Side-chain changes in a minibinder against a Bradyrhizobium TfoX/Sxy family protein

The binder covers a surface of beta strands and the loops that join them, where hydrophobic and aromatic side chains lie among several arginines and lysines. This surface belongs to the target, a TfoX/Sxy family protein from Bradyrhizobium, and the binder is a helical minibinder of 80 residues. All structures and binding outcomes described here are computed predictions, not measurements.

Target sequence: MDREFLIDLFADFGPVTIRKMFSGYGISADGVNFALSLRAGLFFRADETTIPDFEAEGSKPFQYSTRAKTVVVNSYWELPARLFDDSQELAQWARAALTAAQRAKVKTRPKAKKAAAKKPLAKKRPAKKTARKAGRRSS

Starting binder sequence: GEEEAEYTIGLFEEVIKAIMNKDGDAIRRTYAILKKYLKGNQSKEEQKEFLRLVDEEDFDQAETMMHEGYYRYLEYLKEQ

The two are predicted to dock like this:
Amino acid sequence: MDREFLIDLFADFGPVTIRKMFSGYGISADGVNFALSLRAGLFFRADETTIPDFEAEGSKPFQYSTRAKTVVVNSYWELPARLFDDSQELAQWARAALTAAQRAKVKTRPKAKKAAAKKPLAKKRPAKKTARKAGRRSS
Amino acid sequence: GEEEAEYTIGLFEEVIKAIMNKDGDAIRRTYAILKKYLKGNQSKEEQKEFLRLVDEEDFDQAETMMHEGYYRYLEYLKEQ
């Protein structure tokens, strides 16, 4: 999928930023990457709150095989194919993906950078999204 | 050859492991080596974006990006 197609696909969701990644595009809103357009398909950020919706549609997570094993990237699940023709419902799924990505970003946000932030004058965007404390880091 | 591909595969897995351990110094060291073996398979802009995520300690997105890069490399190997 090319850049123009992706912009049109998200028309009912709103403006997105598209960045070139290694083999495709990262798609972000509000400074948060929430979707991947890869050769394997279009994948939306997911977590335990939203994965059941993908499972109900028969979608799979992004995965690939190495010589030794199958690697599953459980944080990104393929958009149901039917949504490519339903931009209003796609926008709802995109908002859920953005919310899941925001929950994950709060867990990985640099604390020193946020703690050093002064009281900004006339700021409209509180960045306070304290999501669930799911998932420890790997060890 | 196949030995170089096996070594490069190992480097991808080491970078992903370092990201999972949230070890920024290990990520940067191992990725610097990996870049040599990728021989332009990643553009400079892509490499800068990955390192930006590491610098911002966005290890979740850095891990995702490296999985996508590893997938790209494995697809490249199938085409050889």

In the starting model, helix 4 of the binder supplies most of the interface, lying across target residues that include M21, L36, L38, F62 and Y64. Helix 3 and the loop before it meet the target from R19 to F22, and helix 1 reaches the target's R67. Each variant is built on the working design, meaning the best design so far, and is compared with it. The starting sequence is the first working design.

Y70G, in helix 4, is predicted to be harmless, though no improvement, and the working design stays as it is. The tyrosine rests against the target's Y64 and T66, whereas glycine has no side chain and makes no lasting contact. Elsewhere, binder I9 now touches target T66, and binder Y71 forms a hydrogen bond to the backbone of target A40. These additions may make up for the missing ring.

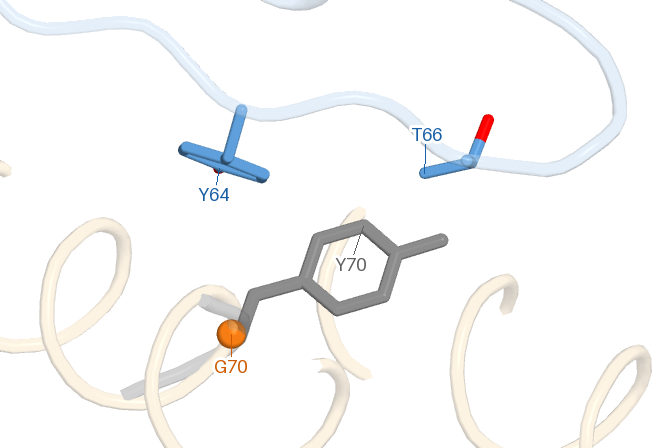
Y70G beside target Y64 and T66, with the old side chain in gray, the new residue in orange and the target's residues in blue. These views use one predicted model apiece and draw its polar contacts as dashes; the text goes by what most predictions agree on, which may be fewer bonds.

Q42F, in the loop before helix 3, has a neutral predicted effect and is not kept. Glutamine and phenylalanine both lie against the target's F22. Binder R72 gains packing and a backbone hydrogen bond with that same residue, but binder F50 loses touch with it. The salt bridge from binder E46 to target K20 also goes, as does the hydrogen bond from binder Q61 to target Y76. The new ring seems to redistribute contacts without adding to the fit.

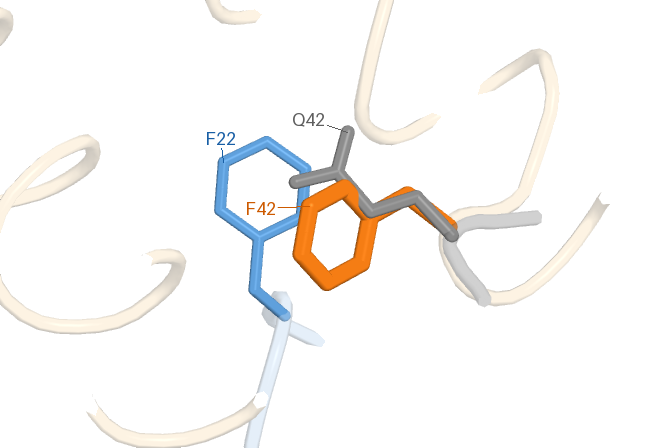
Q42F shown with the target's F22.

R72Y, in helix 4, brings a predicted gain and becomes part of the working design. The arginine touches only the target's S23. Tyrosine fits against target F22, S23, G24 and L38 and makes a hydrogen bond to the backbone of R39. A flat ring with a polar tip plausibly suits this partly hydrophobic spot, and removing a positive charge near target R39 may help too. The gain comes even though binder E46 loses its salt bridge to target K20, and binder F50 and M65 come away from target F22.

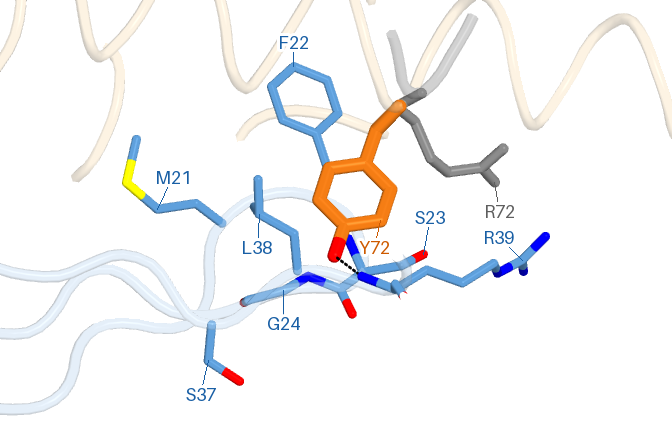
R72Y among target residues M21 to G24 and S37 to R39.

E6Q in helix 1 and H67F in helix 4 together cause a large predicted loss, and neither is carried forward. In the working design, E6 forms a salt bridge with the target's R67, while H67 hydrogen-bonds to target Y64 and leans on target V73. The model cannot place the mutated binder with any confidence, so there are no new contacts to interpret. Glutamine lacks the charge for the bridge and phenylalanine lacks the polar atoms for the hydrogen bond, but this variant cannot separate their effects.

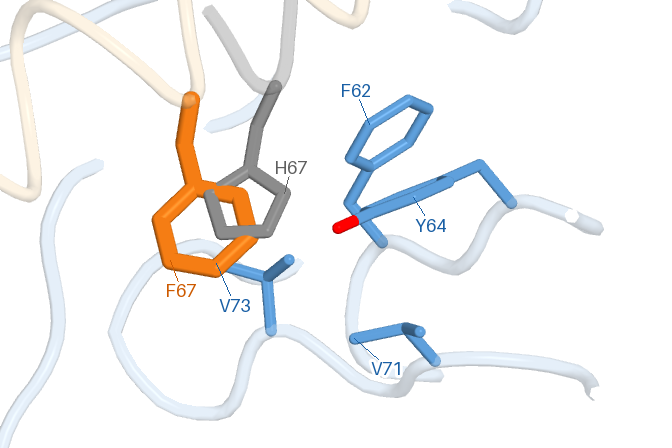
H67F with target F62, Y64, V71 and V73.

For E68K, in helix 4, the predicted effect is negative, so glutamate stays. Both side chains lie against the target's M21, L36 and L38, and the contacts alone do not explain the difference. Charge is a reasonable suspect: lysine brings a positive group to a hydrophobic patch on a surface that already carries many basic residues.

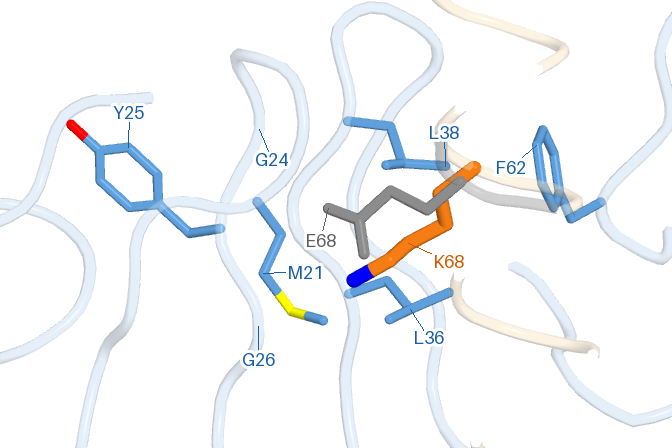
E68K and the surrounding target residues, including M21, L36, L38 and F62.

With I9S in helix 1 and E75I in helix 4, the design is more likely to bind, by the model, and both mutations enter the working design. I9 only grazes the target's R67, and serine there has no stable partner. At position 75, a salt bridge with target R39 gives way to isoleucine packing against that arginine, and binder Y71 now touches it as well. An arginine has a hydrocarbon stem that can support nonpolar contact, which may be what helps here. Because the mutations arrive together, neither can take the credit alone.

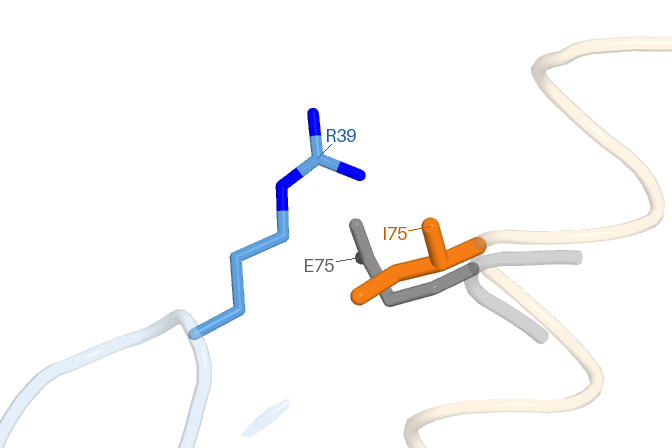
E75I next to the target's R39.

Y71W, in helix 4, is predicted to be harmful and is set aside. The tyrosine sits against target R39, F62 and Y64 and hydrogen-bonds to the backbone of A40. Tryptophan keeps that packing and extends it to target L38 and A40, but gives up the hydrogen bond. Its binder neighbour Y72 loses contact with target G24 and L38, and binder E46 loses a hydrogen bond to the backbone of target F22. Although binder E68 gains one to target S23, the larger ring appears to disturb more than it adds.

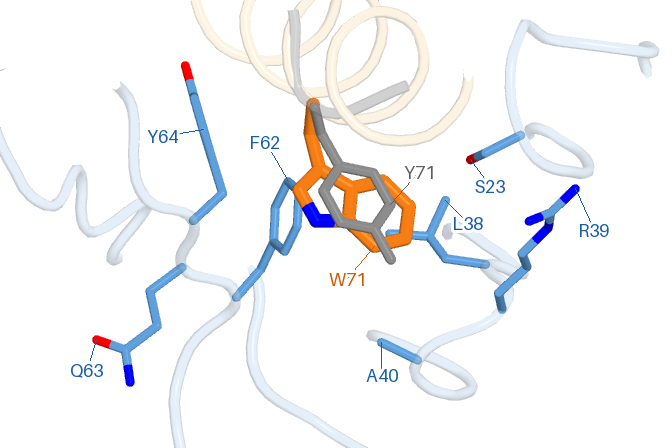
Y71W with target residues including L38, R39, A40, F62 and Y64.

H67Q, in helix 4, has a strongly negative predicted effect, and the working design keeps its histidine. Glutamine still makes a hydrogen bond to target Y64 and still touches V73, but it no longer packs against Y64, and the binder shifts on the target. A hydrogen bond alone therefore seems insufficient. Histidine offers a ring and polar atoms in one compact side chain, and a need for both would also fit the earlier variant containing H67F.

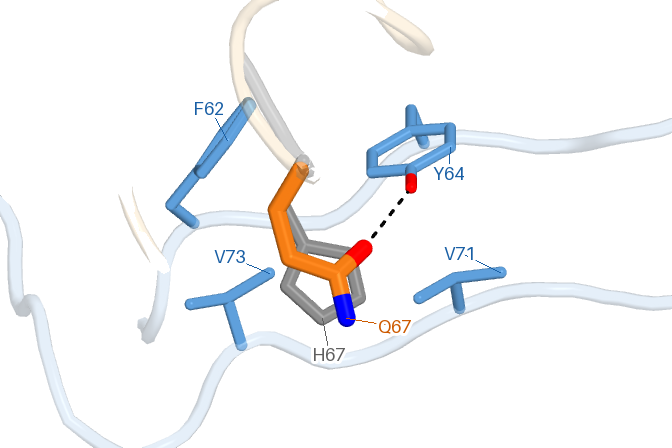
H67Q alongside target F62, Y64, V71 and V73.

G69V, in helix 4, leaves the prediction essentially unchanged and is not adopted. Glycine just brushes the target's F22, and valine finds no consistent contact. Binder Y72 gains a hydrogen bond to the backbone of target S23, while both it and binder Q42 lose their packing against target F22. There seems to be room for a side chain here, but little for valine to reach.

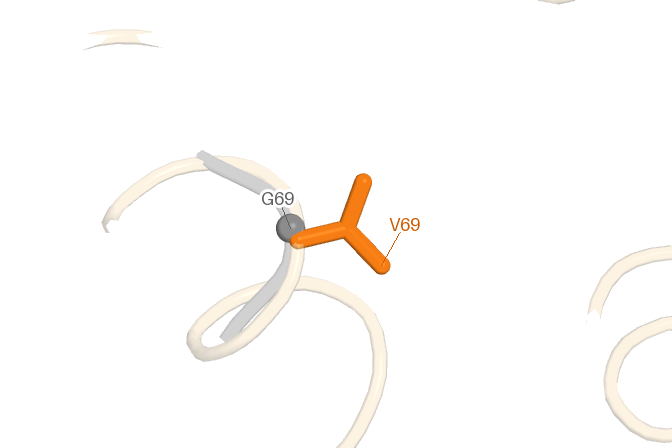
G69V, with the old binder laid onto the new pose and no target residue near enough to be drawn.

E2S, near the start of helix 1, gives neither a predicted gain nor a loss, so E2 remains. The glutamate forms a salt bridge with target R67 that serine does not replace, and binder Y71 also loses its contact with target R39. A charge pair at the rim of an interface is often well exposed to water and worth little, which may be the case here.

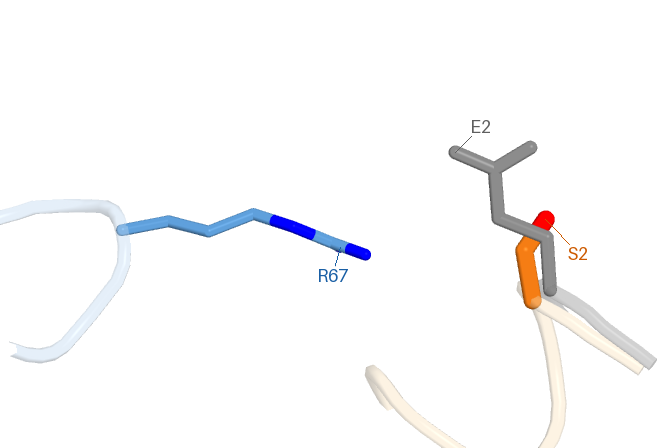
E2S shown with the target's R67.

The predicted effect of E49Y, in helix 3, is positive, and the working design takes it on. Glutamate both touches the target's R19 and forms a salt bridge with it, whereas tyrosine keeps only the packing. The variant comes out ahead despite the lost bridge, and despite binder R52 now sitting close to the like charge of target R19. One plausible reason is that an aromatic ring gives arginine a broad face to lie on, at a lower cost in shed water than a carboxylate.

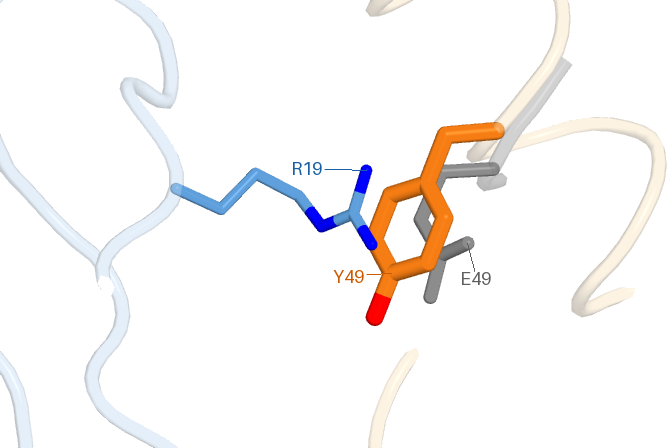
E49Y beside the target's R19.

Y71N, in helix 4, makes the design less likely to bind, by the model, and is not kept. Asparagine still reaches target F62 and Y64, but loses the contact with R39 and the hydrogen bond to the A40 backbone. Binder Y72 also loses its packing against target G24 and L38 and its bond to the R39 backbone. New contacts from binder F12 to target F22 and from binder E46 to target K20, including a salt bridge, do not compensate. Asparagine is probably too short to span the site as tyrosine does.

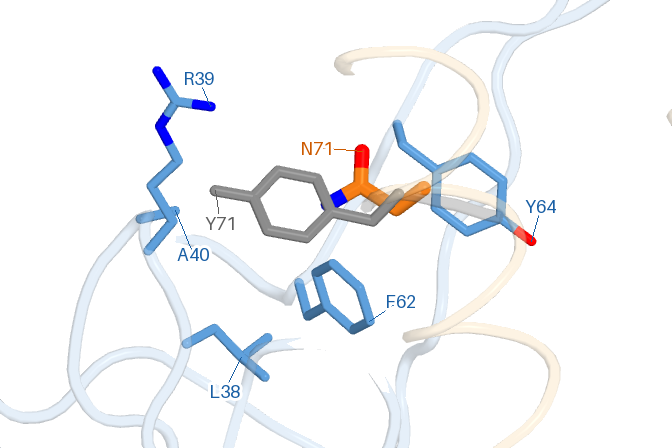
Y71N among target L38, R39, A40, F62 and Y64.

M65Q, in helix 4, is predicted to be harmless but offers no advantage, and methionine stays. Either side chain rests on the target's M21, with no change elsewhere. The two are similar in length, so the position may depend more on reach than on a fully nonpolar tip.

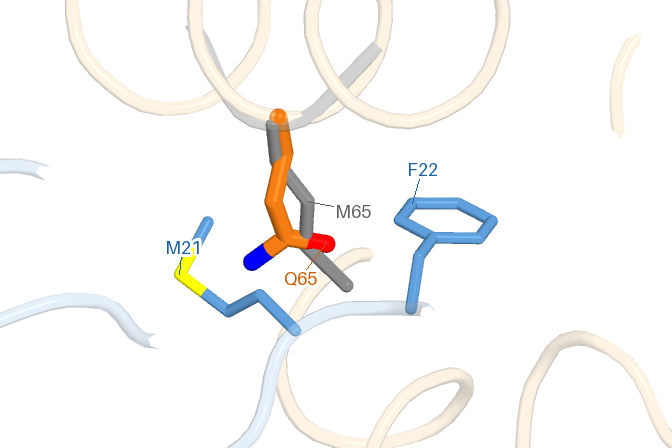
M65Q with the target's M21 and F22.

Y71W, now made in the working design that carries Y49, gives a large predicted loss, and tyrosine is retained. As before, tryptophan spreads over target L38, R39, A40, F62 and Y64 without the hydrogen bond to A40. Binder Y72 again comes off target G24 and L38, and this time also loses its bond to the R39 backbone, which may account for the heavier penalty. Binder E68 gains hydrogen bonds to the side chain and backbone of target S23. Every substitution at position 71 has unsettled Y72, suggesting that the two binder tyrosines fit as a pair.

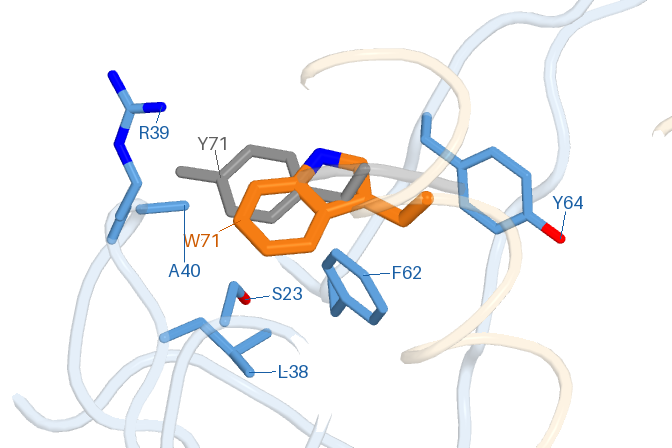
Y71W with target S23, L38, R39, A40, F62 and Y64.

E68V, in helix 4, is predicted to be helpful and is carried forward. In the working design, glutamate touches target M21 and L38, and valine touches both of these and L36. In helix 3, binder E46 trades its packing against target M21 for a hydrogen bond to that residue's backbone and a contact with K20. Lysine reached the same hydrophobic residues as valine and fared worse than glutamate, so the likely advantage is covering the patch with a small side chain that buries no charge.

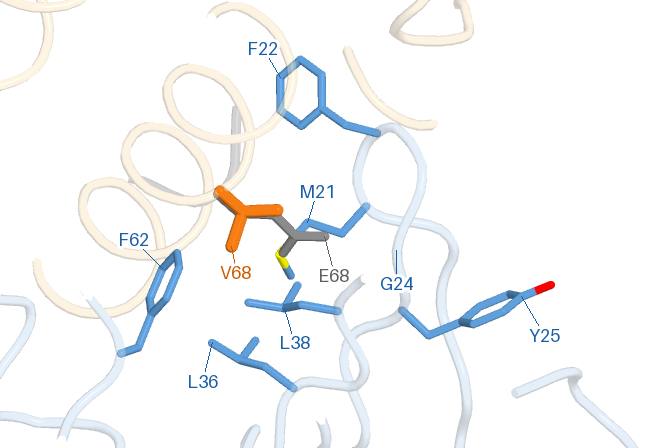
E68V surrounded by target residues including M21, L36, L38 and F62.

Combining E6R in helix 1 with L51A in helix 3 makes no appreciable predicted difference, and neither is kept. Position 6 goes from a salt bridge with target R67 to a like charge beside it, while position 51 has no regular contact with the target as leucine or as alanine. Unless the two mutations offset each other, the bridge matters little. That points to H67F as the likelier cause of the earlier loss with E6Q, though it does not prove it.

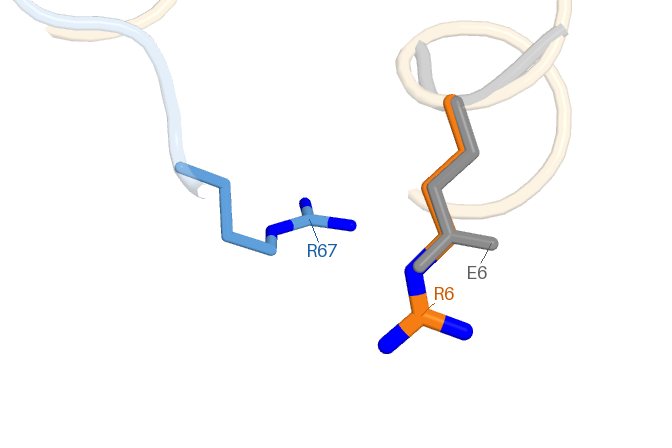
E6R next to the target's R67.

E46D and Y49W, both in helix 3, are predicted to be neutral as a pair, and the working design is unchanged. Aspartate keeps the hydrogen bond to the backbone of target F22 and now lies against M21, but loses the bond to the M21 backbone and the contact with K20. Tryptophan stays on target R19 and also reaches M21 and N33. The wider ring may balance the shorter acid, or both changes may simply be minor.

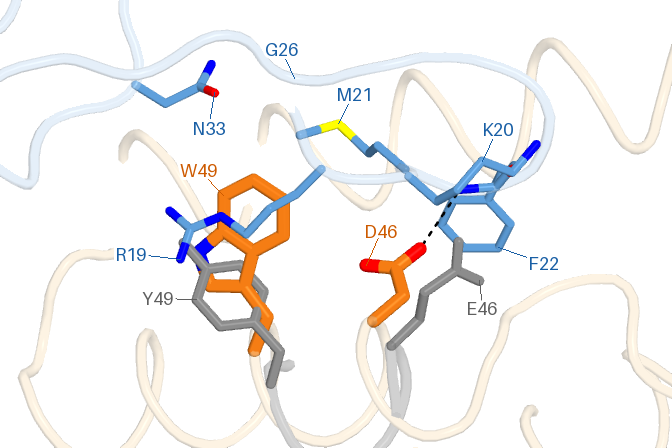
E46D and Y49W with target R19, K20, M21, F22, G26 and N33.

The best design overall carries I9S, E49Y, E68V, R72Y and E75I. By the model, it is far more likely to bind than the starting design, and its interface is predicted with confidence.

Final binder sequence: GEEEAEYTSGLFEEVIKAIMNKDGDAIRRTYAILKKYLKGNQSKEEQKYFLRLVDEEDFDQAETMMHVGYYYYLIYLKEQ

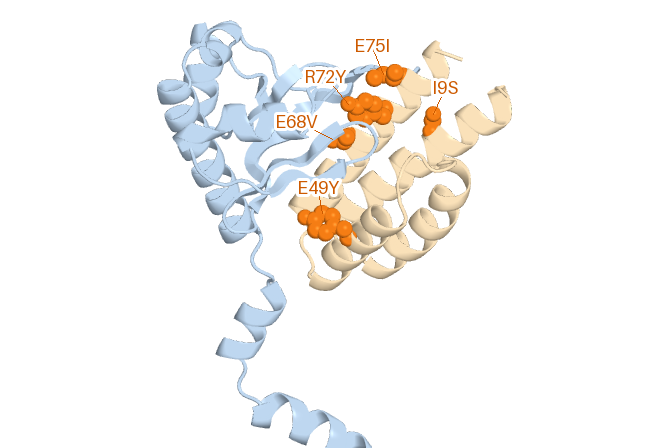
The whole final complex, with the target in pale blue, the binder in pale orange and the side chains that differ from the start as orange spheres.

Against this target, the predictions favor an interface carried by binder positions 67, 68, 71 and 72 in helix 4. Position 67 does best with histidine, which both packs against target Y64 and hydrogen-bonds to it. Position 68 prefers a small hydrophobic side chain, valine, over target M21, L36 and L38. Positions 71 and 72 favor tyrosines, which combine ring packing with hydrogen bonds to the target backbone at A40 and R39. Around this core, packing against the target's arginines can serve better than pairing with their charge, as with an aromatic ring at binder position 49 on target R19 and, less certainly, isoleucine at binder position 75 on target R39.

Binder positions 2, 42, 65, 69 and 70 tolerate the mutations tried, and salt bridges to target R67 appear individually dispensable. The predictions disfavor lysine at binder position 68, giving up the histidine at 67, and replacing the tyrosine at 71 with either the bulkier tryptophan or the shorter asparagine. They favor side chains that fit their site and leave their neighbours seated over those that merely touch more of the target.